User: My target is a bacterial 8-oxo-dGTP diphosphatase, an enzyme that breaks down an oxidized nucleotide, and my binder is a nanobody.

Target sequence: MKVVKVTGAIIQNKNKFLICRRGPNEKASGYWEFPGGKLELNETLEDCMLRELKEELCIDGVLHSLYDNYSFKAKEVTYDLYFFRIKKYHGKLTKTVHDAIKWVELKDFDNYSFLPGDEPLITKLKKDDNI

Starting nanobody: QVQLVESGGGLVQAGGSLRLSCAASGSNIDYYDVGWYRQAPGKERELVAAIVGKRDLKYADSVKGRFTISRDNAKNTVYLQMNSLKPEDTAVYYCNFKDVLFRVSEGGDDNYWGKGTPVTVSS

Predicted starting complex, target first:
Amino acid sequence: MKVVKVTGAIIQNKNKFLICRRGPNEKASGYWEFPGGKLELNETLEDCMLRELKEELCIDGVLHSLYDNYSFKAKEVTYDLYFFRIKKYHGKLTKTVHDAIKWVELKDFDNYSFLPGDEPLITKLKKDDNI
Amino acid sequence: QVQLVESGGGLVQAGGSLRLSCAASGSNIDYYDVGWYRQAPGKERELVAAIVGKRDLKYADSVKGRFTISRDNAKNTVYLQMNSLKPEDTAVYYCNFKDVLFRVSEGGDDNYWGKGTPVTVSS
Repeated sequence: MKVVKVTGAIIQNKNKFLICRRGPNEKASGYWEFPGGKLELNETLEDCMLRELKEELCIDGVLHSLYDNYSFKAKEVTYDLYFFRIKKYHGKLTKTVHDAIKWVELKDFDNYSFLPGDEPLITKLKKDDNI
Repeated sequence: QVQLVESGGGLVQAGGSLRLSCAASGSNIDYYDVGWYRQAPGKERELVAAIVGKRDLKYADSVKGRFTISRDNAKNTVYLQMNSLKPEDTAVYYCNFKDVLFRVSEGGDDNYWGKGTPVTVSS
């Protein structure tokens, strides 16, 4: 069975979280997601998360913690998702592959169509009294 | 893997109604944008109705107010209720599931199609 590891970033400013809309030429175009990407050969999950922040948002992030990890199966592949909280970042947020980025409160997430694979994270965030 | 089985097509008089069903197996319907397309003889396949995301319903202008797309997640099934049928609705109707589960895909086509169900509306 093939396993693909993917990182995602939880970037928070006060009560708002950064969410990103997939561009017109991407799979699931128009859906919202937490930014991130596939683990590459010979890198750690933490290095992957930091690299994806630089590539997708042009920022240098400082990791806080691994917040959530879960898996799903599709087409004979197991996708292992790793979501990291970002403590802070340096640089100007600049979208490179997404066609929109927005700061959104959790109570307003129902106004956005998220990738189904990100929904378990959202459920956890909404129930978390310490976030 | 994902298999789509359409039913409910047939011959109907103008002004009548039909309900098309598309039963999916091999995956969860929640992972897909779902829709109905049709292709009349000598024409290109066209979108009839779709459910995109949580709540975005789309209809071709020619069917608005007459057709309703819906889904039953517990039965893993998509429906097309077709009312006030006209001869120009005559076509083969195809169910389509487009994978939106996650940003990453390891090969294969993200689109799944049924074999189609013919609908003939007699005048």

What site does it occupy?

Model: The modelled site combines hydrophobic target residues, including Y31, F72, Y79 and P116, with charged ones such as K27 and E33. The nanobody's CDR3 makes most of the contacts. Every structure and outcome here is computed, and none is confirmed by experiment. Numbering runs sequentially along each chain rather than following an antibody scheme.

User: Each round starts from the best design so far, the parent sequence. In CDR3, V100 rests against target A28 and Y31, while L101 touches target F72 and P116 and shares a backbone hydrogen bond with G117. Classify the effect of V100G+L101I on binding as increased, decreased or unchanged.

Model: Greatly decreased, in the prediction. No reliable pose emerges, and neither mutation can be blamed individually. Both are dropped.

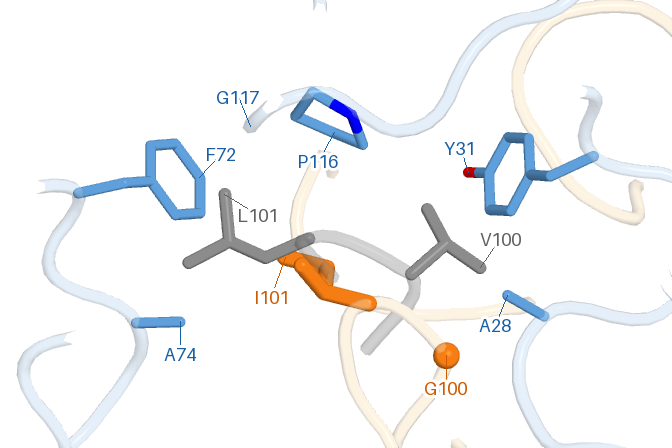
V100G+L101I near target A28, Y31, F72 and P116, with old side chains gray, new ones orange and target residues blue. Here and below, any dashes link polar atoms that lie close in one sampled model; some don't hold up in repeat predictions, and the text doesn't count them.

User: Binder R103 forms a salt bridge with target E33 but lies near the similarly charged R22. Is binding gained or reduced with R103K?

Model: Neither; predicted binding is about the same, so the parent sequence stays. Lysine keeps the bridge, hydrogen-bonds to the target's F34 backbone and touches L115. Either positive side chain seems to serve.

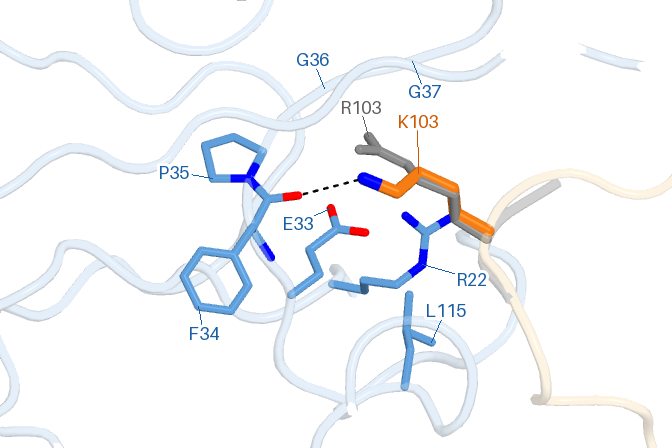
R103K with target R22, E33, F34 and L115.

User: Binder F102 contacts target V6, F72, L81 and G117, and its backbone bonds to K27. Is binding worse or better with F102L?

Model: Better, as modelled, and F102L is kept. Leucine retains target K27 and L81 and reaches Y79, while the binder's Y31 now meets target F72. A smaller hydrophobic group may fit this pocket more comfortably.

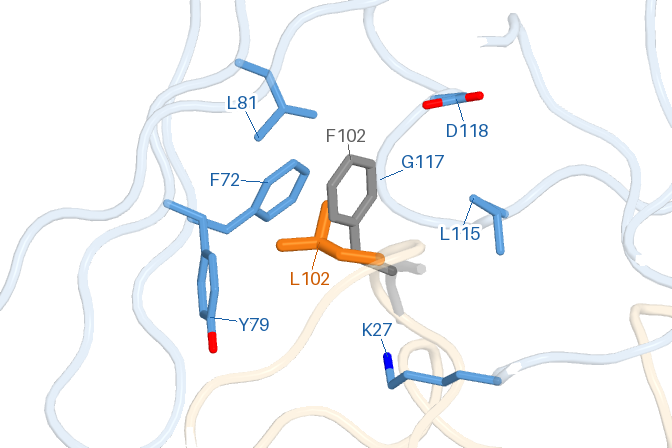
F102L with target K27, F72, Y79 and L81.

User: In CDR1, D30 only grazes target P116. Binder R103 now contacts target R22, E33 and G36. Should I expect D30N+R103K to leave binding intact, or change it?

Model: Expect a change for the better, and both join the parent sequence. N30 still only grazes target P116. K103 bridges to target E33, hydrogen-bonds with R22 and F34, and touches V6 and L115. Less repulsion from R22 might contribute, but R103K alone is neutral in the starting design, so neither mutation can take the credit.

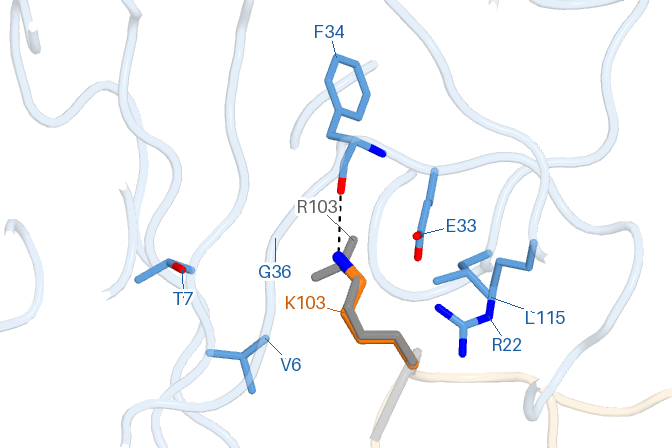
R103K with target V6, R22, E33, F34 and L115.

User: In CDR3, D99 makes a salt bridge with target K27. Does D99Q disrupt association?

Model: Yes, predicted association weakens, so D99 stays. Glutamine hydrogen-bonds to K27, and binder E106 loses its packing against target Y79. Neutral hydrogen bonds probably cannot replace the charge pair.

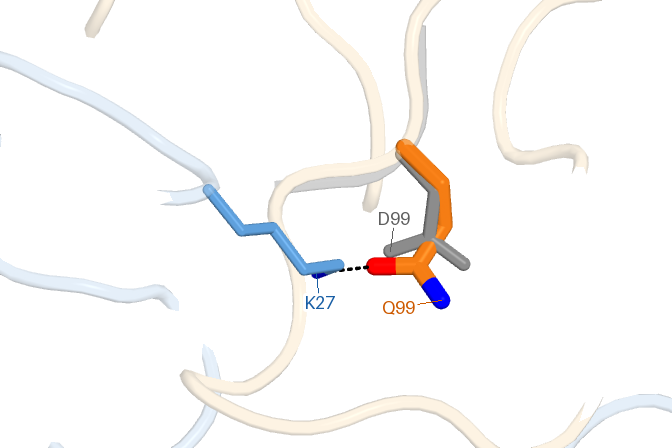
D99Q with target K27.

User: Binder L101 lies against target F72 and P116, with its backbone bonded to G117. Would L101F help or hurt the interaction?

Model: Hurt, by the prediction, so it is dropped. Phenylalanine keeps those contacts and also presses against G117. The contacts alone don't explain the loss, though the ring may be too bulky.

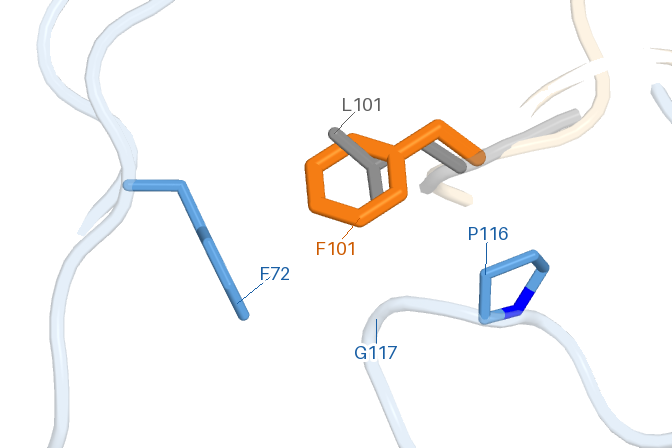
L101F with target F72, P116 and G117.

User: In CDR3, S105 leans on target K27. Classify binding with S105T as increased, decreased or unchanged.

Model: Essentially unchanged in the model, so S105 stays. Threonine also touches K27, while binder K103 loses contact with target L115. The extra methyl group appears to be tolerated without adding anything.

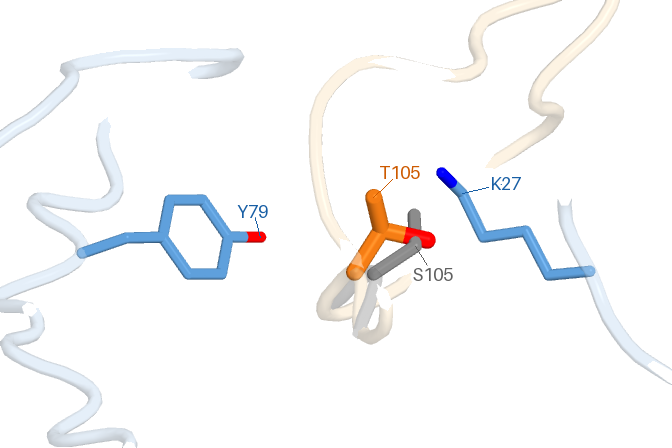
S105T with target K27 and Y79.

User: Binder V100 nestles among target A28, Y31 and P116. Is binding gained or reduced with V100E?

Model: Sharply reduced, as computed, and valine stays. There is no dependable pose to inspect, but placing a charge in this largely nonpolar patch is probably costly.

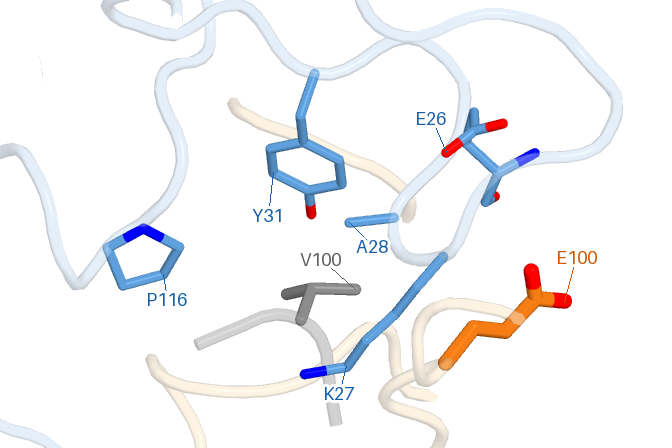
V100E laid onto the parent sequence's pose, with target A28, Y31 and P116.

User: Is binding worse or better with V100A, which puts a smaller side chain against that same patch?

Model: Far worse, the prediction says, so it is rejected. The binder shifts, A100 meets target K75 instead, and binder D33 loses its hold on target Y31. Valine's branched bulk seems to anchor the loop.

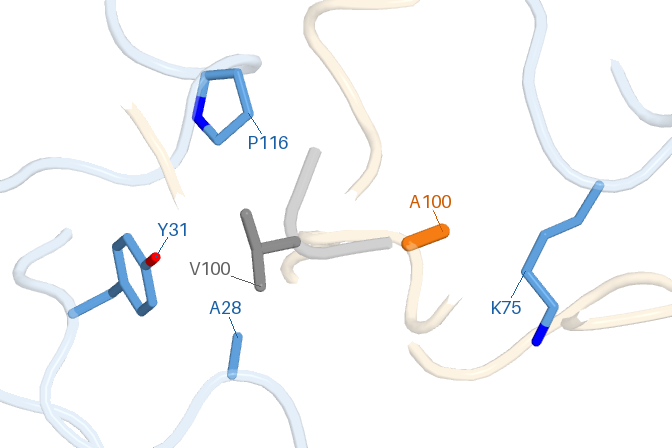
V100A with target A28, Y31, K75 and P116.

User: In CDR2, G53 makes a backbone hydrogen bond to target Y31. Should I expect G53F to leave binding intact, or change it?

Model: Expect it to change for the better; G53F enters the parent sequence. Phenylalanine keeps that bond, adds a backbone bond to target S113, and covers S29, G30 and Y31. Binder K54 trades its S113 bond for a salt bridge with target E119. The ring likely uses surface that glycine leaves bare.

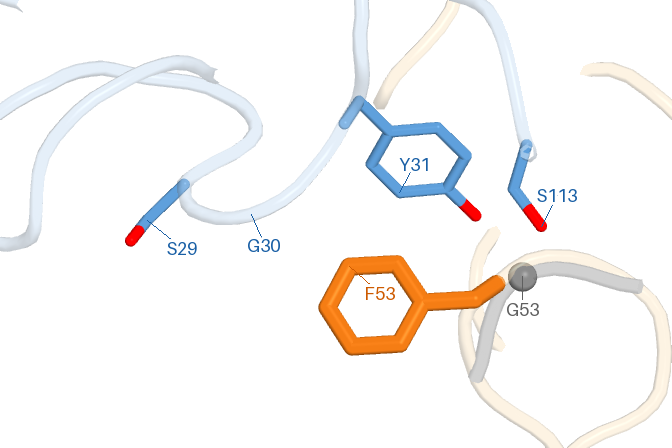
G53F with target S29, G30, Y31 and S113.

User: Binder L101 still touches target F72 and P116 and bonds to G117. Does L101Y disrupt association?

Model: Yes, modelled association is severely disrupted, so leucine stays. Tyrosine keeps those contacts and adds packing against G117, but binder S105 and E106 lose their packing against target K27 and Y79, respectively. A large ring here may unsettle the rest of the loop.

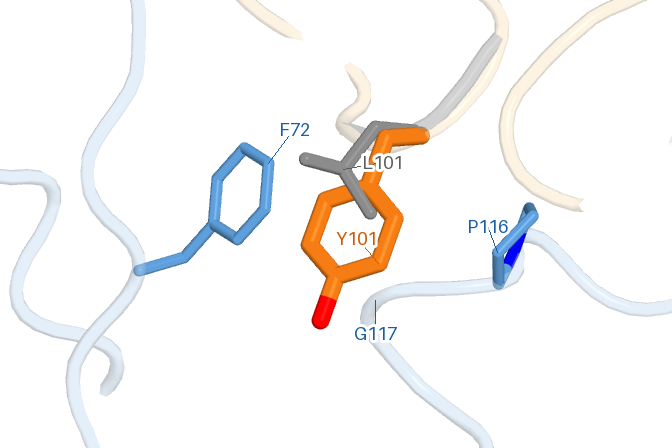
L101Y with target F72, P116 and G117.

User: Binder L102 now sits against target F72, Y79 and L81. Would reverting it with L102F help or hurt?

Model: Hurt, according to the prediction, so L102 remains. The ring regains target V6 and G117 but gives up Y79, and binder V100 loses target P116. This again suggests that leucine fits better.

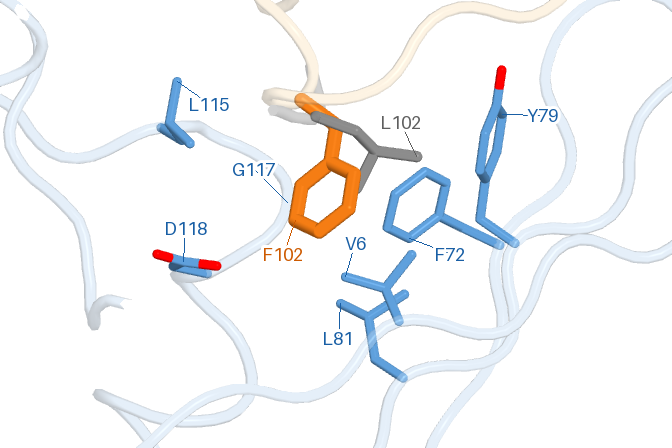
L102F with target V6, F72, Y79, L81 and G117.

User: Binder D99 pairs with target K27, and L101 meets target F72, P116 and G117. Classify binding with D99G+L101Y as increased, decreased or unchanged.

Model: Predicted binding is greatly decreased, and neither is kept. G99 has only a backbone bond to K27, which now pairs with binder D110, while Y101 again presses against G117. L101Y alone causes a large loss, so glycine's share is unclear.

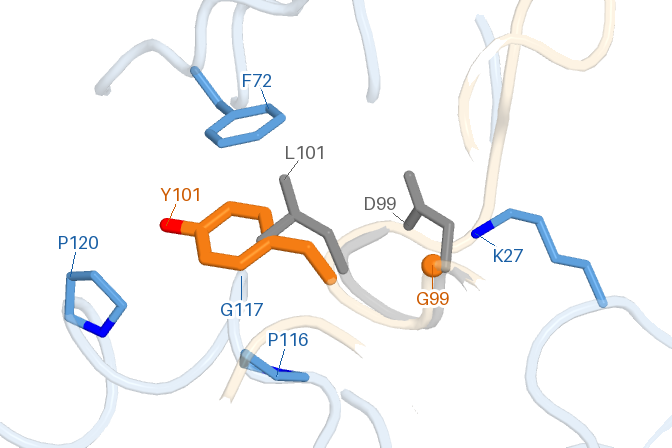
D99G+L101Y with target K27, F72, P116 and G117.

User: Binder K103 bridges to target E33, hydrogen-bonds with R22 and F34, and touches V6 and G36. Is binding gained or reduced with K103H?

Model: Reduced, as modelled, so lysine stays. Histidine touches target R22 and G37 and hydrogen-bonds to E33 and G36, but the salt bridge disappears. Being shorter and mostly neutral, it probably complements E33 less well.

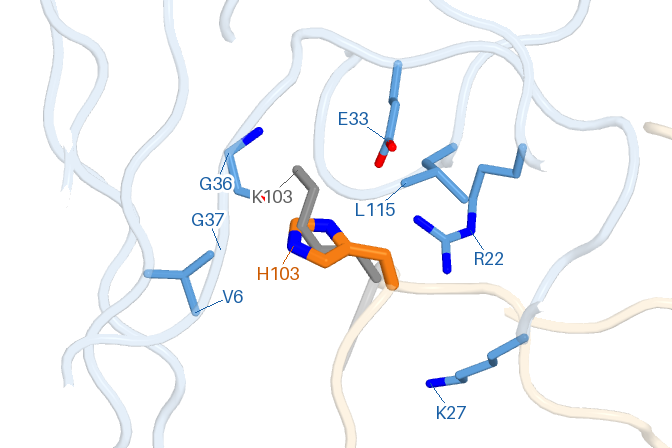
K103H with target R22, E33, G36 and G37.

User: Binder V100 occupies the target's A28, Y31 and P116 patch, while K103 pairs with target E33. Is binding worse or better with V100D+K103Q?

Model: Much worse in the prediction, with no trustworthy pose, so both are discarded. Burying an acid and removing a positive charge could each be harmful, but this round cannot separate them.

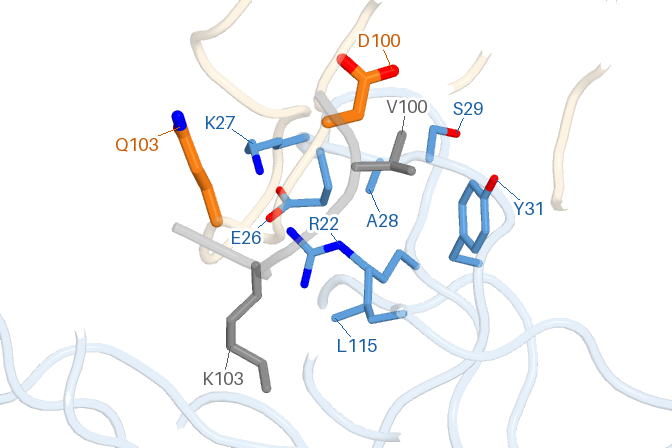
V100D+K103Q laid onto the parent sequence's pose, with target R22, A28, Y31 and L115.

User: Binder L101 has its side chain against target F72 and P116. Should I expect L101S to leave binding intact, or change it?

Model: Expect a change for the worse, so leucine is retained. Serine keeps target F72 and the G117 backbone bond but loses P116. It is probably too small and polar for this surface.

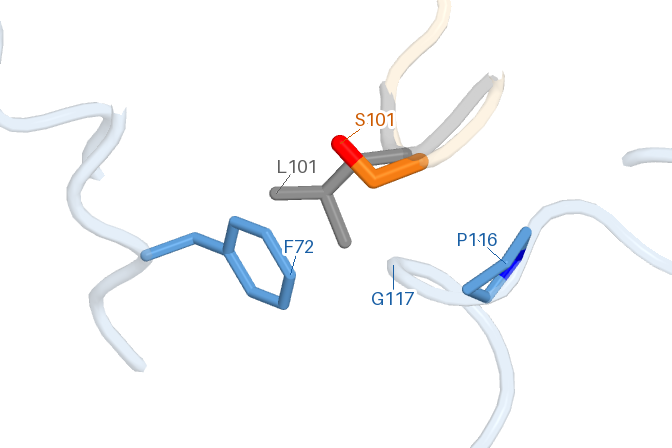
L101S with target F72, P116 and G117.

User: Which design is best overall?

Model: The one carrying D30N+G53F+F102L+R103K. It is predicted to bind far better than the starting nanobody, with a confidently modelled interface.

Final sequence: QVQLVESGGGLVQAGGSLRLSCAASGSNINYYDVGWYRQAPGKERELVAAIVFKRDLKYADSVKGRFTISRDNAKNTVYLQMNSLKPEDTAVYYCNFKDVLLKVSEGGDDNYWGKGTPVTVSS

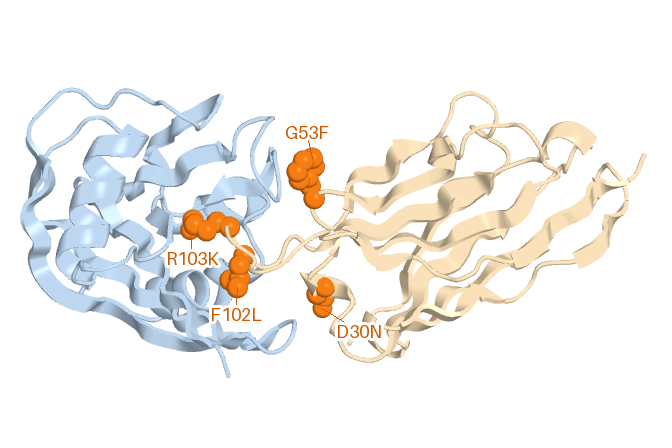
The whole final complex, with the target pale blue, the binder pale orange and side chains that differ from the start as orange spheres.

User: What does this target want from a binder?

Model: The predictions favor a CDR3 with a compact hydrophobic stretch between two charges. Binder V100 fits target A28, Y31 and P116; binder L101 covers target F72 and P116; and binder L102 meets target F72, Y79 and L81. On either side, an acid at 99 pairs with target K27, and a long positive side chain at 103 pairs with target E33. In CDR2, they favor phenylalanine at 53, lying over target S29 through Y31.

Binder D33 also engages target Y31, and binder E106 bridges to target K2 and K38, though neither is varied here. Position 105 accepts serine or threonine.

The predictions argue against shrinking V100 or making it acidic, putting aromatic rings at 101 or 102, using serine at 101, and giving up the charges at 99 and 103.